The target is the anti-adapter protein IraM from Enterobacteriaceae.

Target sequence: MEWIVIDTVICSSSGITFSTVWNKIKLILWYQSDVFLPPGSTFTPINSGIIMNNKQIPLTIYNVTPFNKRFWYLIKNNKDCPGKSVKTKSICPNNQCMLTICPYGLYK

Starting minibinder sequence: GDLLEELKELIEEFKRLYRAIESSSSSSISSQPKLKRFEPMFRFFSKLFDKIAKSGDEELIKEFIRIIREEIDEFRN

Computed backbone of the complex, before any changes:
Amino acid sequence: MEWIVIDTVICSSSGITFSTVWNKIKLILWYQSDVFLPPGSTFTPINSGIIMNNKQIPLTIYNVTPFNKRFWYLIKNNKDCPGKSVKTKSICPNNQCMLTICPYGLYK
Amino acid sequence: GDLLEELKELIEEFKRLYRAIESSSSSSISSQPKLKRFEPMFRFFSKLFDKIAKSGDEELIKEFIRIIREEIDEFRN
């Protein structure tokens, strides 16, 4: 069964990534991964994580909660990952992020 | 109200549990898989507690209480 990533937020200080995902229902995944899940991507859940683009991607799932718009807003507004607002090729200010390749182009 | 008091108590209970494990882990952190799993959750909850408590949003407070309670239960087994 295929799920769609609606949005993904990285909370670097906690080491948690949050994705809103959808398949008939909307859920918030609380997880850790070394791979960023871009909005619009699709995946199939498996025991150890997901399959995306025919590749197994391990996920450590901390929680799965129903989507709550107010909670999602709170998550987005209190992240400490600089995200897209940071100039390319800067050093990432947070060392708790587990991603191997930064989607925003920051260096480790 | 009662919701704010419940939220405060749950946050303090989670802090106590985390600190207890952190203190005991000085000798064997790698053997504490629960500590590694729940440290990110503790950092996240601690960061947001004040904003959620002050939000005045009863539905948001209830959702946060439910999430924290589930994490405490899982933390204890």

Every structure and outcome here is a computed prediction, with nothing measured in a lab.

## Round 1: R43E

The starting design, the first reference, has no reliable placement on IraM, so the contacts of its Arg43 in helix 2 are unknown. What does reversing this charge with R43E do?

Result: The mutation is predicted to weaken binding and is dropped. The variant cannot be placed reliably either, so no contacts explain the difference.

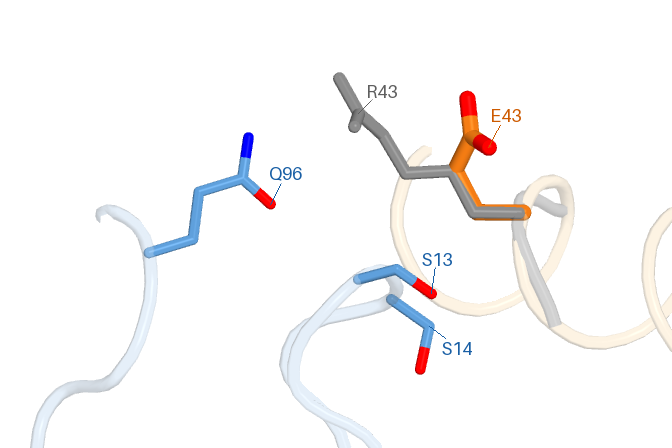
R43E is shown with the old side chain in gray, the new one in orange, and target residues Ser13, Ser14 and Gln96 in blue. Here and below, any dashes link polar atoms that lie close in one sampled model; the text follows the consensus of the predictions, so the two can differ.

## Round 2: E9R

Binder Glu9, in helix 1, likewise has no contacts that can be assigned. How does the opposite charge reversal, E9R, fare?

Result: Predicted binding is stronger, and E9R enters the reference. The binder now has a defined placement, though Arg9 makes no consistent contact with IraM. The effect may be indirect, through charge interactions within the binder.

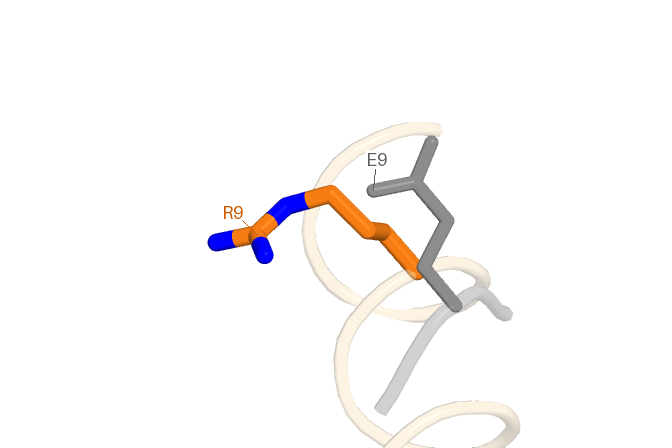
E9R is shown with no target residue close enough to draw.

## Round 3: K47S

Binder Lys47, in helix 2, forms a salt bridge with target Asp80 and hydrogen-bonds to target Ser13 and the Asn78 backbone. What happens when K47S shortens it?

Result: The modelled interaction gets stronger, and K47S is kept. Ser47 only grazes Ser13, but binder Phe44 gains packing against target Ile75. Removing the long lysine may let the hydrophobic surfaces settle together, outweighing the lost polar bonds.

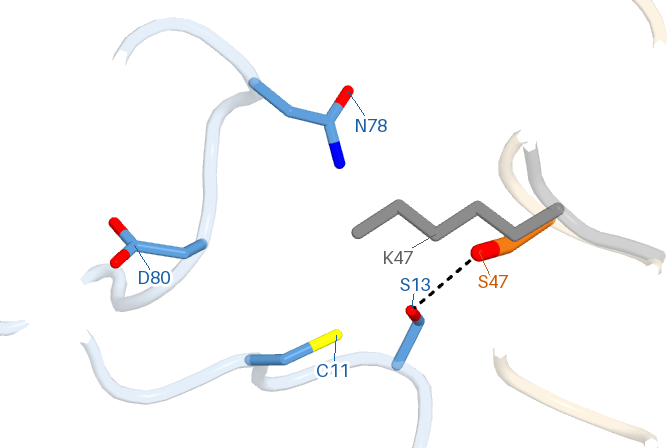
K47S is shown with target Cys11, Ser13, Asn78 and Asp80.

## Round 4: R43S

In the current reference, binder Arg43 lies against target Ser14 and hydrogen-bonds to target Gln96. What does shortening this side chain with R43S do?

Result: Predicted binding is much weaker, so Arg43 stays. Serine still meets Ser14 but loses the bond to Gln96. Together with the earlier glutamate, this suggests that arginine's reach, and perhaps its positive charge, suits these target loops.

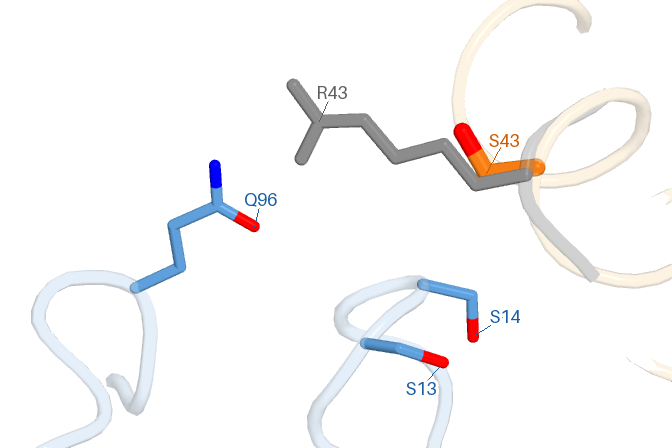
R43S is shown with target Ser13, Ser14 and Gln96.

## Round 5: E63T

Binder Glu63, in helix 3, just brushes target Asn68. Does E63T, which makes it shorter and neutral, change anything?

Result: The mutation is computed to be unfavorable and is set aside. Thr63 brushes Asn68 just as lightly, while binder Phe44 loses its packing on target Ile75. Threonine branches near the backbone and suits helices less well, which may shift the binder's fit.

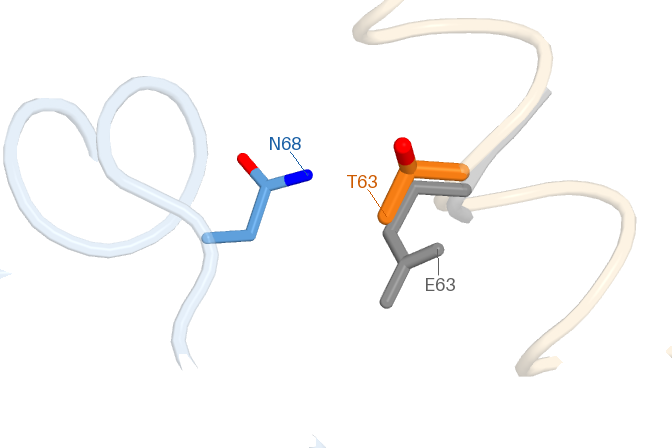
E63T is shown beside target Asn68.

## Round 6: L60A

Binder Leu60, in helix 3, nestles against Arg70, Phe71 and Leu74 on a target helix. What follows when L60A trims it to a methyl group?

Result: The variant is a poorer predicted binder, and Leu60 remains. Ala60 loses Phe71 and hardly reaches Arg70 or Leu74. Binder Lys51 also moves its hydrogen bond from target Asn78 to the Asn77 backbone. Alanine probably leaves this hydrophobic patch underfilled.

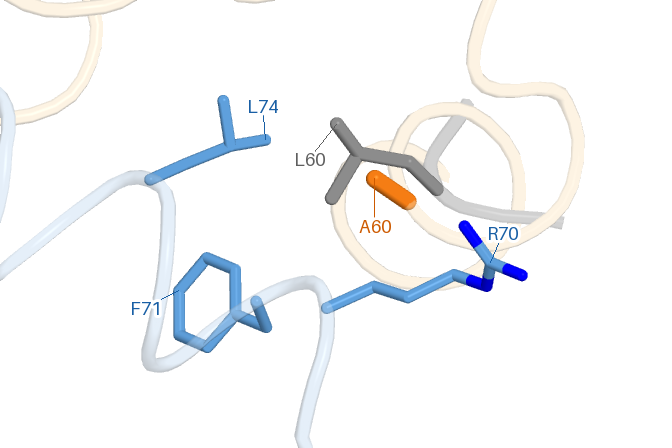
L60A is shown with target Arg70, Phe71 and Leu74.

## Round 7: K36L

Binder Lys36, in helix 2, makes a glancing contact with target Tyr62. How does the hydrophobic replacement K36L do?

Result: The modelled interaction gets weaker, leaving the reference unchanged. Leu36 finds no lasting partner on the target. The contacts explain little, though a leucine left facing water may be less suitable than a lysine.

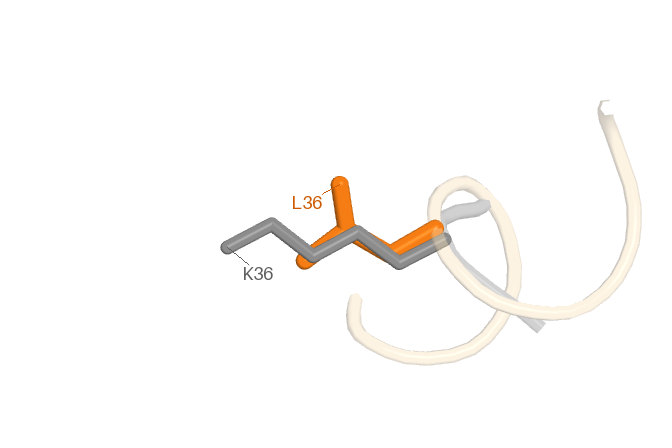
K36L is shown without target residues, as none is near enough to draw.

## Round 8: F64R

Binder Phe64, in helix 3, rests against target Phe71. What comes of exchanging its ring for a long, charged side chain with F64R?

Result: The mutation is predicted to weaken binding greatly and is discarded. The binder can no longer be placed with confidence. A likely cause is the cost of burying a charge against a nonpolar part of IraM.

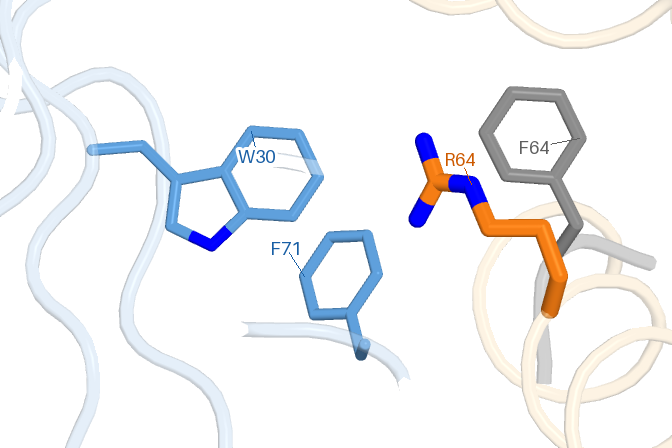
F64R is shown with target Trp30 and Phe71.

## Round 9: M41F

Binder Met41, in helix 2, sits against Trp30 on a target strand. What does M41F, which puts an aromatic ring there, do?

Result: Predicted binding is weaker, and Met41 is retained. Phe41 keeps Trp30 and adds target Tyr62, so the contacts alone do not explain the loss. Flexible methionine may fit this surface with less strain than a rigid ring.

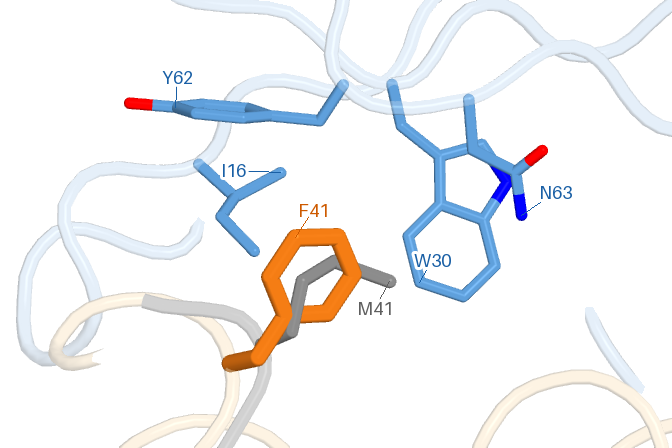
M41F is shown with target Ile16, Trp30, Tyr62 and Asn63.

## Round 10: F64L

Binder Phe64 still has target Phe71 as its partner. How does F64L, which stays hydrophobic but removes the ring, compare?

Result: The mutation is computed to be unfavorable, so Phe64 stays. Leu64 still contacts Phe71, but probably covers it less fully. Alongside the arginine variant, this suggests that the site prefers a large aromatic side chain, and that charge costs more than reduced size.

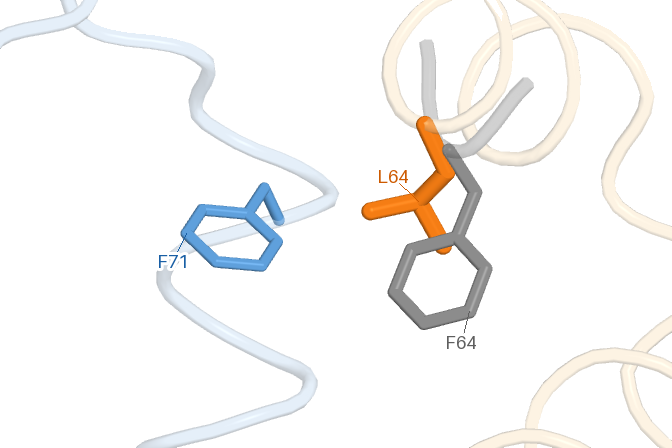
F64L is shown beside target Phe71.

## Round 11: L48M

Binder Leu48, in helix 2, leans on target Asn78. What is the effect of L48M, with its longer, unbranched side chain?

Result: The mutation is predicted to strengthen binding and joins E9R and K47S in the reference. Met48 reaches target Leu74 as well as Asn78, and binder Phe64 also gains contact with Leu74. Methionine's length and flexibility appear to tighten packing around the target helix.

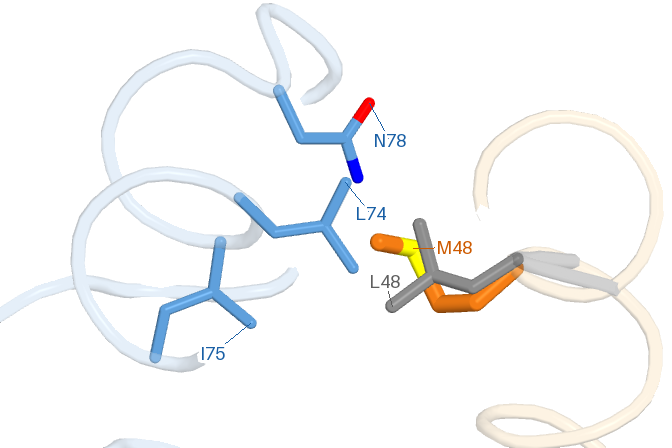
L48M is shown with target Leu74, Ile75 and Asn78.

## Round 12: P40S

Binder Pro40, in helix 2, fits against target Ile16 and Tyr62. What happens when P40S substitutes a small polar residue?

Result: Predicted binding is about the same, and the reference keeps Pro40. Ser40 holds both contacts and hydrogen-bonds to target Gln32 and the Ser14 backbone. Binder Lys36 gains a hydrogen bond to target Gln96 and binder Met48 reaches target Ile75, while binder Ile67 loses target Thr65. The added hydrogen bonds may do little more than replace bonds to water.

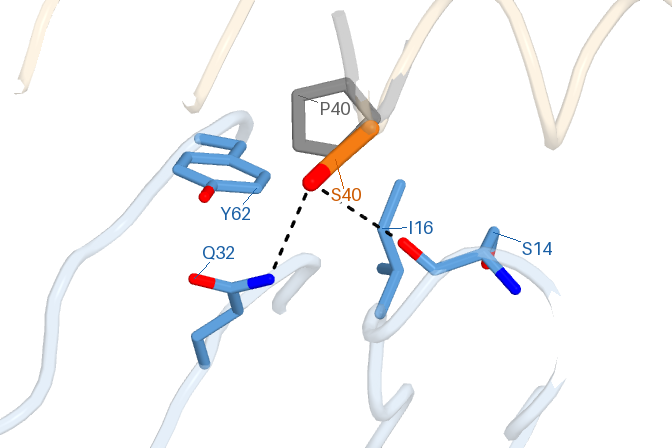
P40S is shown with target Ser14, Ile16, Gln32 and Tyr62.

## Round 13: F44R

Binder Phe44, in helix 2, is surrounded by target Cys11, Ile16, Phe18, Trp30, Phe71 and Ile75. How does the design respond to F44R?

Result: The modelled interaction gets far weaker, and the mutation is dropped. No dependable binding arrangement remains, so the contacts of Arg44 are unknown. This hydrophobic pocket probably cannot compensate for stripping water from a charged group.

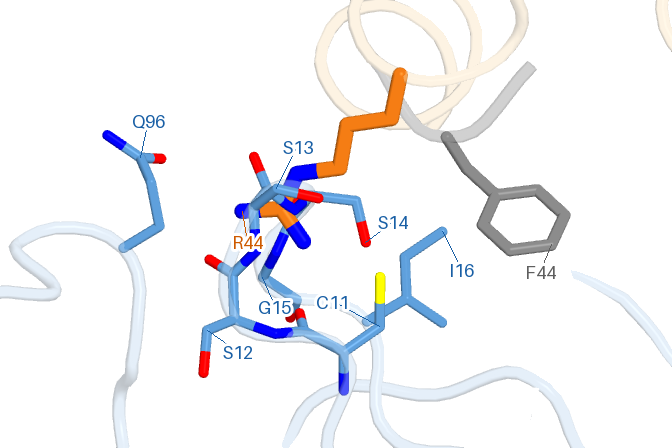
The F44R variant is laid onto the earlier design's pose, with target Cys11, Ser12, Ser13, Ser14, Gly15, Ile16 and Gln96.

## Round 14: F44S

What if binder Phe44, in that same hydrophobic pocket, becomes small and uncharged through F44S?

Result: The variant is a poorer predicted binder, so Phe44 is retained. Ser44 only skims target Ser14, Ile16, Phe18 and Trp30. Binder Met48 picks up target Trp30 and Phe71, and binder Ser47 hydrogen-bonds to target Asn78. However, binder Leu60 and Phe64 both lose target Leu74, and Phe64 also loses Phe71. Methionine seems to fill the vacancy in part, which, with the absence of a buried charge, may explain why serine costs less than arginine.

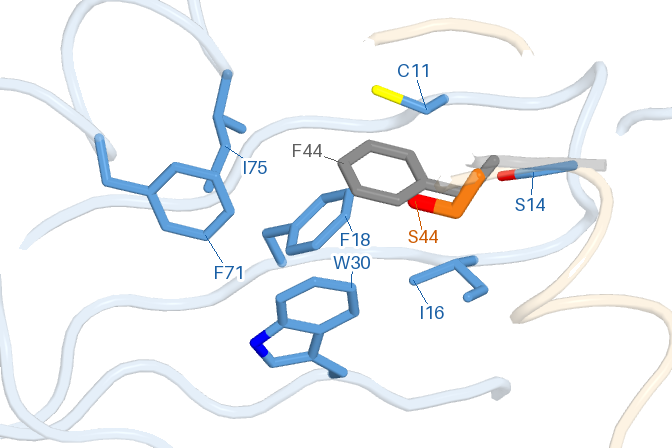
F44S is shown with target Cys11, Ser14, Ile16, Phe18, Trp30, Phe71 and Ile75.

## Round 15: E63Q

Binder Glu63 has only its faint contact with target Asn68. What does E63Q, which removes the charge but preserves the length, do?

Result: The modelled interaction is essentially unchanged, and Glu63 stays. Gln63 presses against Asn68 and hydrogen-bonds to it, but binder Phe45 loses target Trp30 and binder Ile52 loses target Leu74. These changes may cancel. Given the threonine variant, shape seems to matter more here than charge.

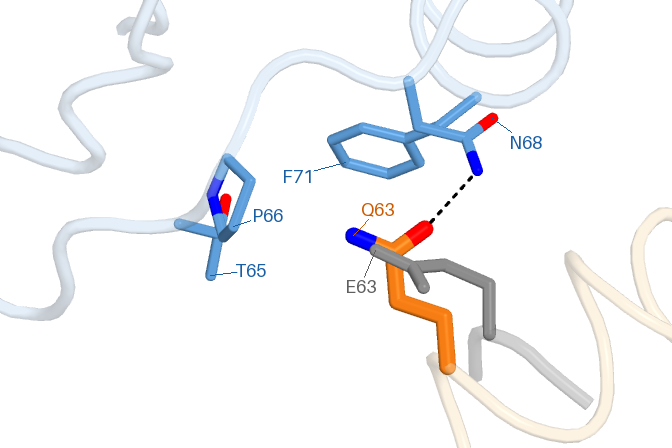
E63Q is shown with target Thr65, Pro66, Asn68 and Phe71.

## Round 16: R37K

Binder Arg37, in helix 2, hydrogen-bonds to the backbone of target Tyr62. Does R37K, which swaps one positive side chain for another, make a difference?

Result: Predicted binding holds about level, and the mutation is not carried forward. Lys37 makes the same backbone bond and lies along Tyr62. Either long hydrogen-bond donor appears able to serve this target strand.

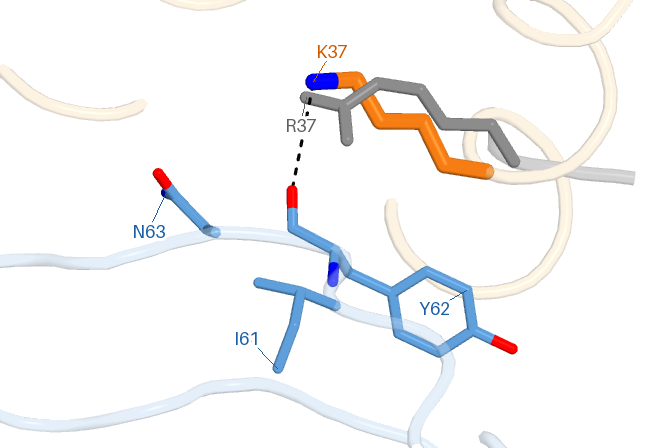
R37K is shown with target Ile61, Tyr62 and Asn63.

## Round 17: P40F

Binder Pro40 remains against target Ile16 and Tyr62. What happens when P40F offers them a large hydrophobic ring?

Result: The mutation is computed to be strongly unfavorable and is rejected. Phe40 keeps both partners and adds target Gln32, but binder Phe64 loses target Leu74 and binder Ile67 loses target Thr65. Since serine is tolerated here, bulk is the likely problem, perhaps tilting the binder and loosening helix 3.

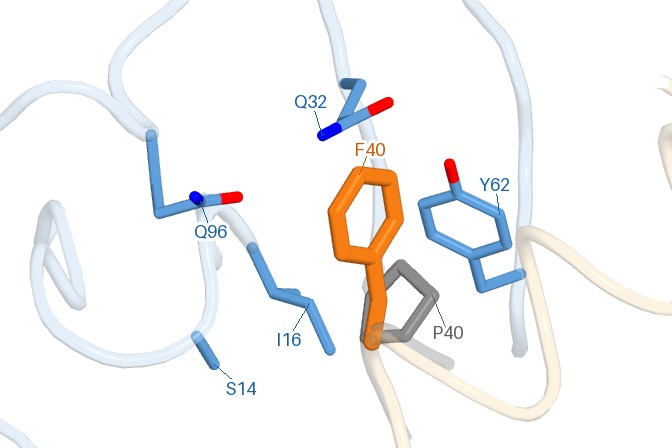
P40F is shown with target Ser14, Ile16, Gln32, Tyr62 and Gln96.

## Round 18: F42Y

Binder Phe42, in helix 2, has no persistent contact with IraM. What does adding a hydroxyl group with F42Y do?

Result: The variant is a better predicted binder and becomes the reference. Tyr42 does not engage the target either, and binder Phe45 loses its packing on target Trp30, so the contacts do not account for the gain. The hydroxyl may suit a partly exposed position in the binder's fold.

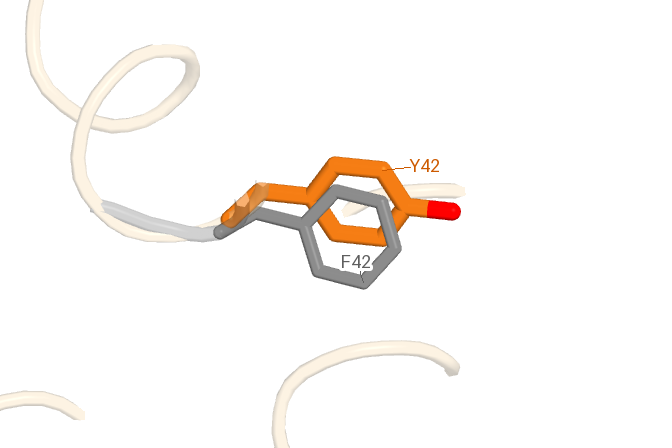
F42Y is shown with no target residue within drawing range.

## The final design

The best design overall carries E9R, F42Y, K47S and L48M. Its predicted binding is far stronger than that of the start, and its interface is modelled with confidence.

Final sequence: GDLLEELKRLIEEFKRLYRAIESSSSSSISSQPKLKRFEPMYRFFSSMFDKIAKSGDEELIKEFIRIIREEIDEFRN

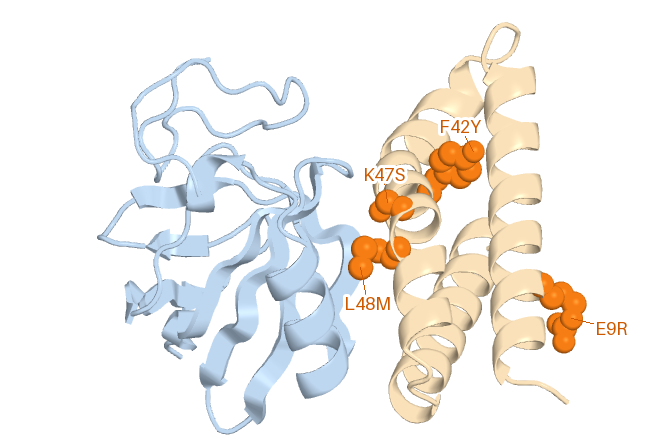
The whole final complex is shown with the target in pale blue, the binder in pale orange, and side chains that differ from the start as orange spheres.

## What does IraM want from a binder?

The predictions favor a closely fitted hydrophobic face on binder helices 2 and 3. Phe44 fills the pocket lined by target Cys11, Ile16, Phe18, Trp30, Phe71 and Ile75. Binder Leu60 and aromatic Phe64 cover target Phe71 and Leu74. Flexible methionine is preferred at binder position 41, against target Trp30, and at position 48, against target Leu74 and Asn78.

Around this core, the predictions favor binder arginine at 43, arginine or lysine at 37, glutamate or glutamine at 63, and small residues at 40 and 47. Binder Lys51 hydrogen-bonds to target Asn78 and binder Asp57 forms a salt bridge with target Arg70, though neither is tested by mutation. Binder Arg9 and Tyr42 help without steady contact with IraM.

The predictions argue against arginine or smaller side chains at binder positions 44 and 64, shortening at 43 or 60, phenylalanine at 40 or 41, threonine at 63 and leucine at 36. Extra hydrogen bonds at the rim bring no predicted gain in rounds 12 and 15, where some packing is lost elsewhere.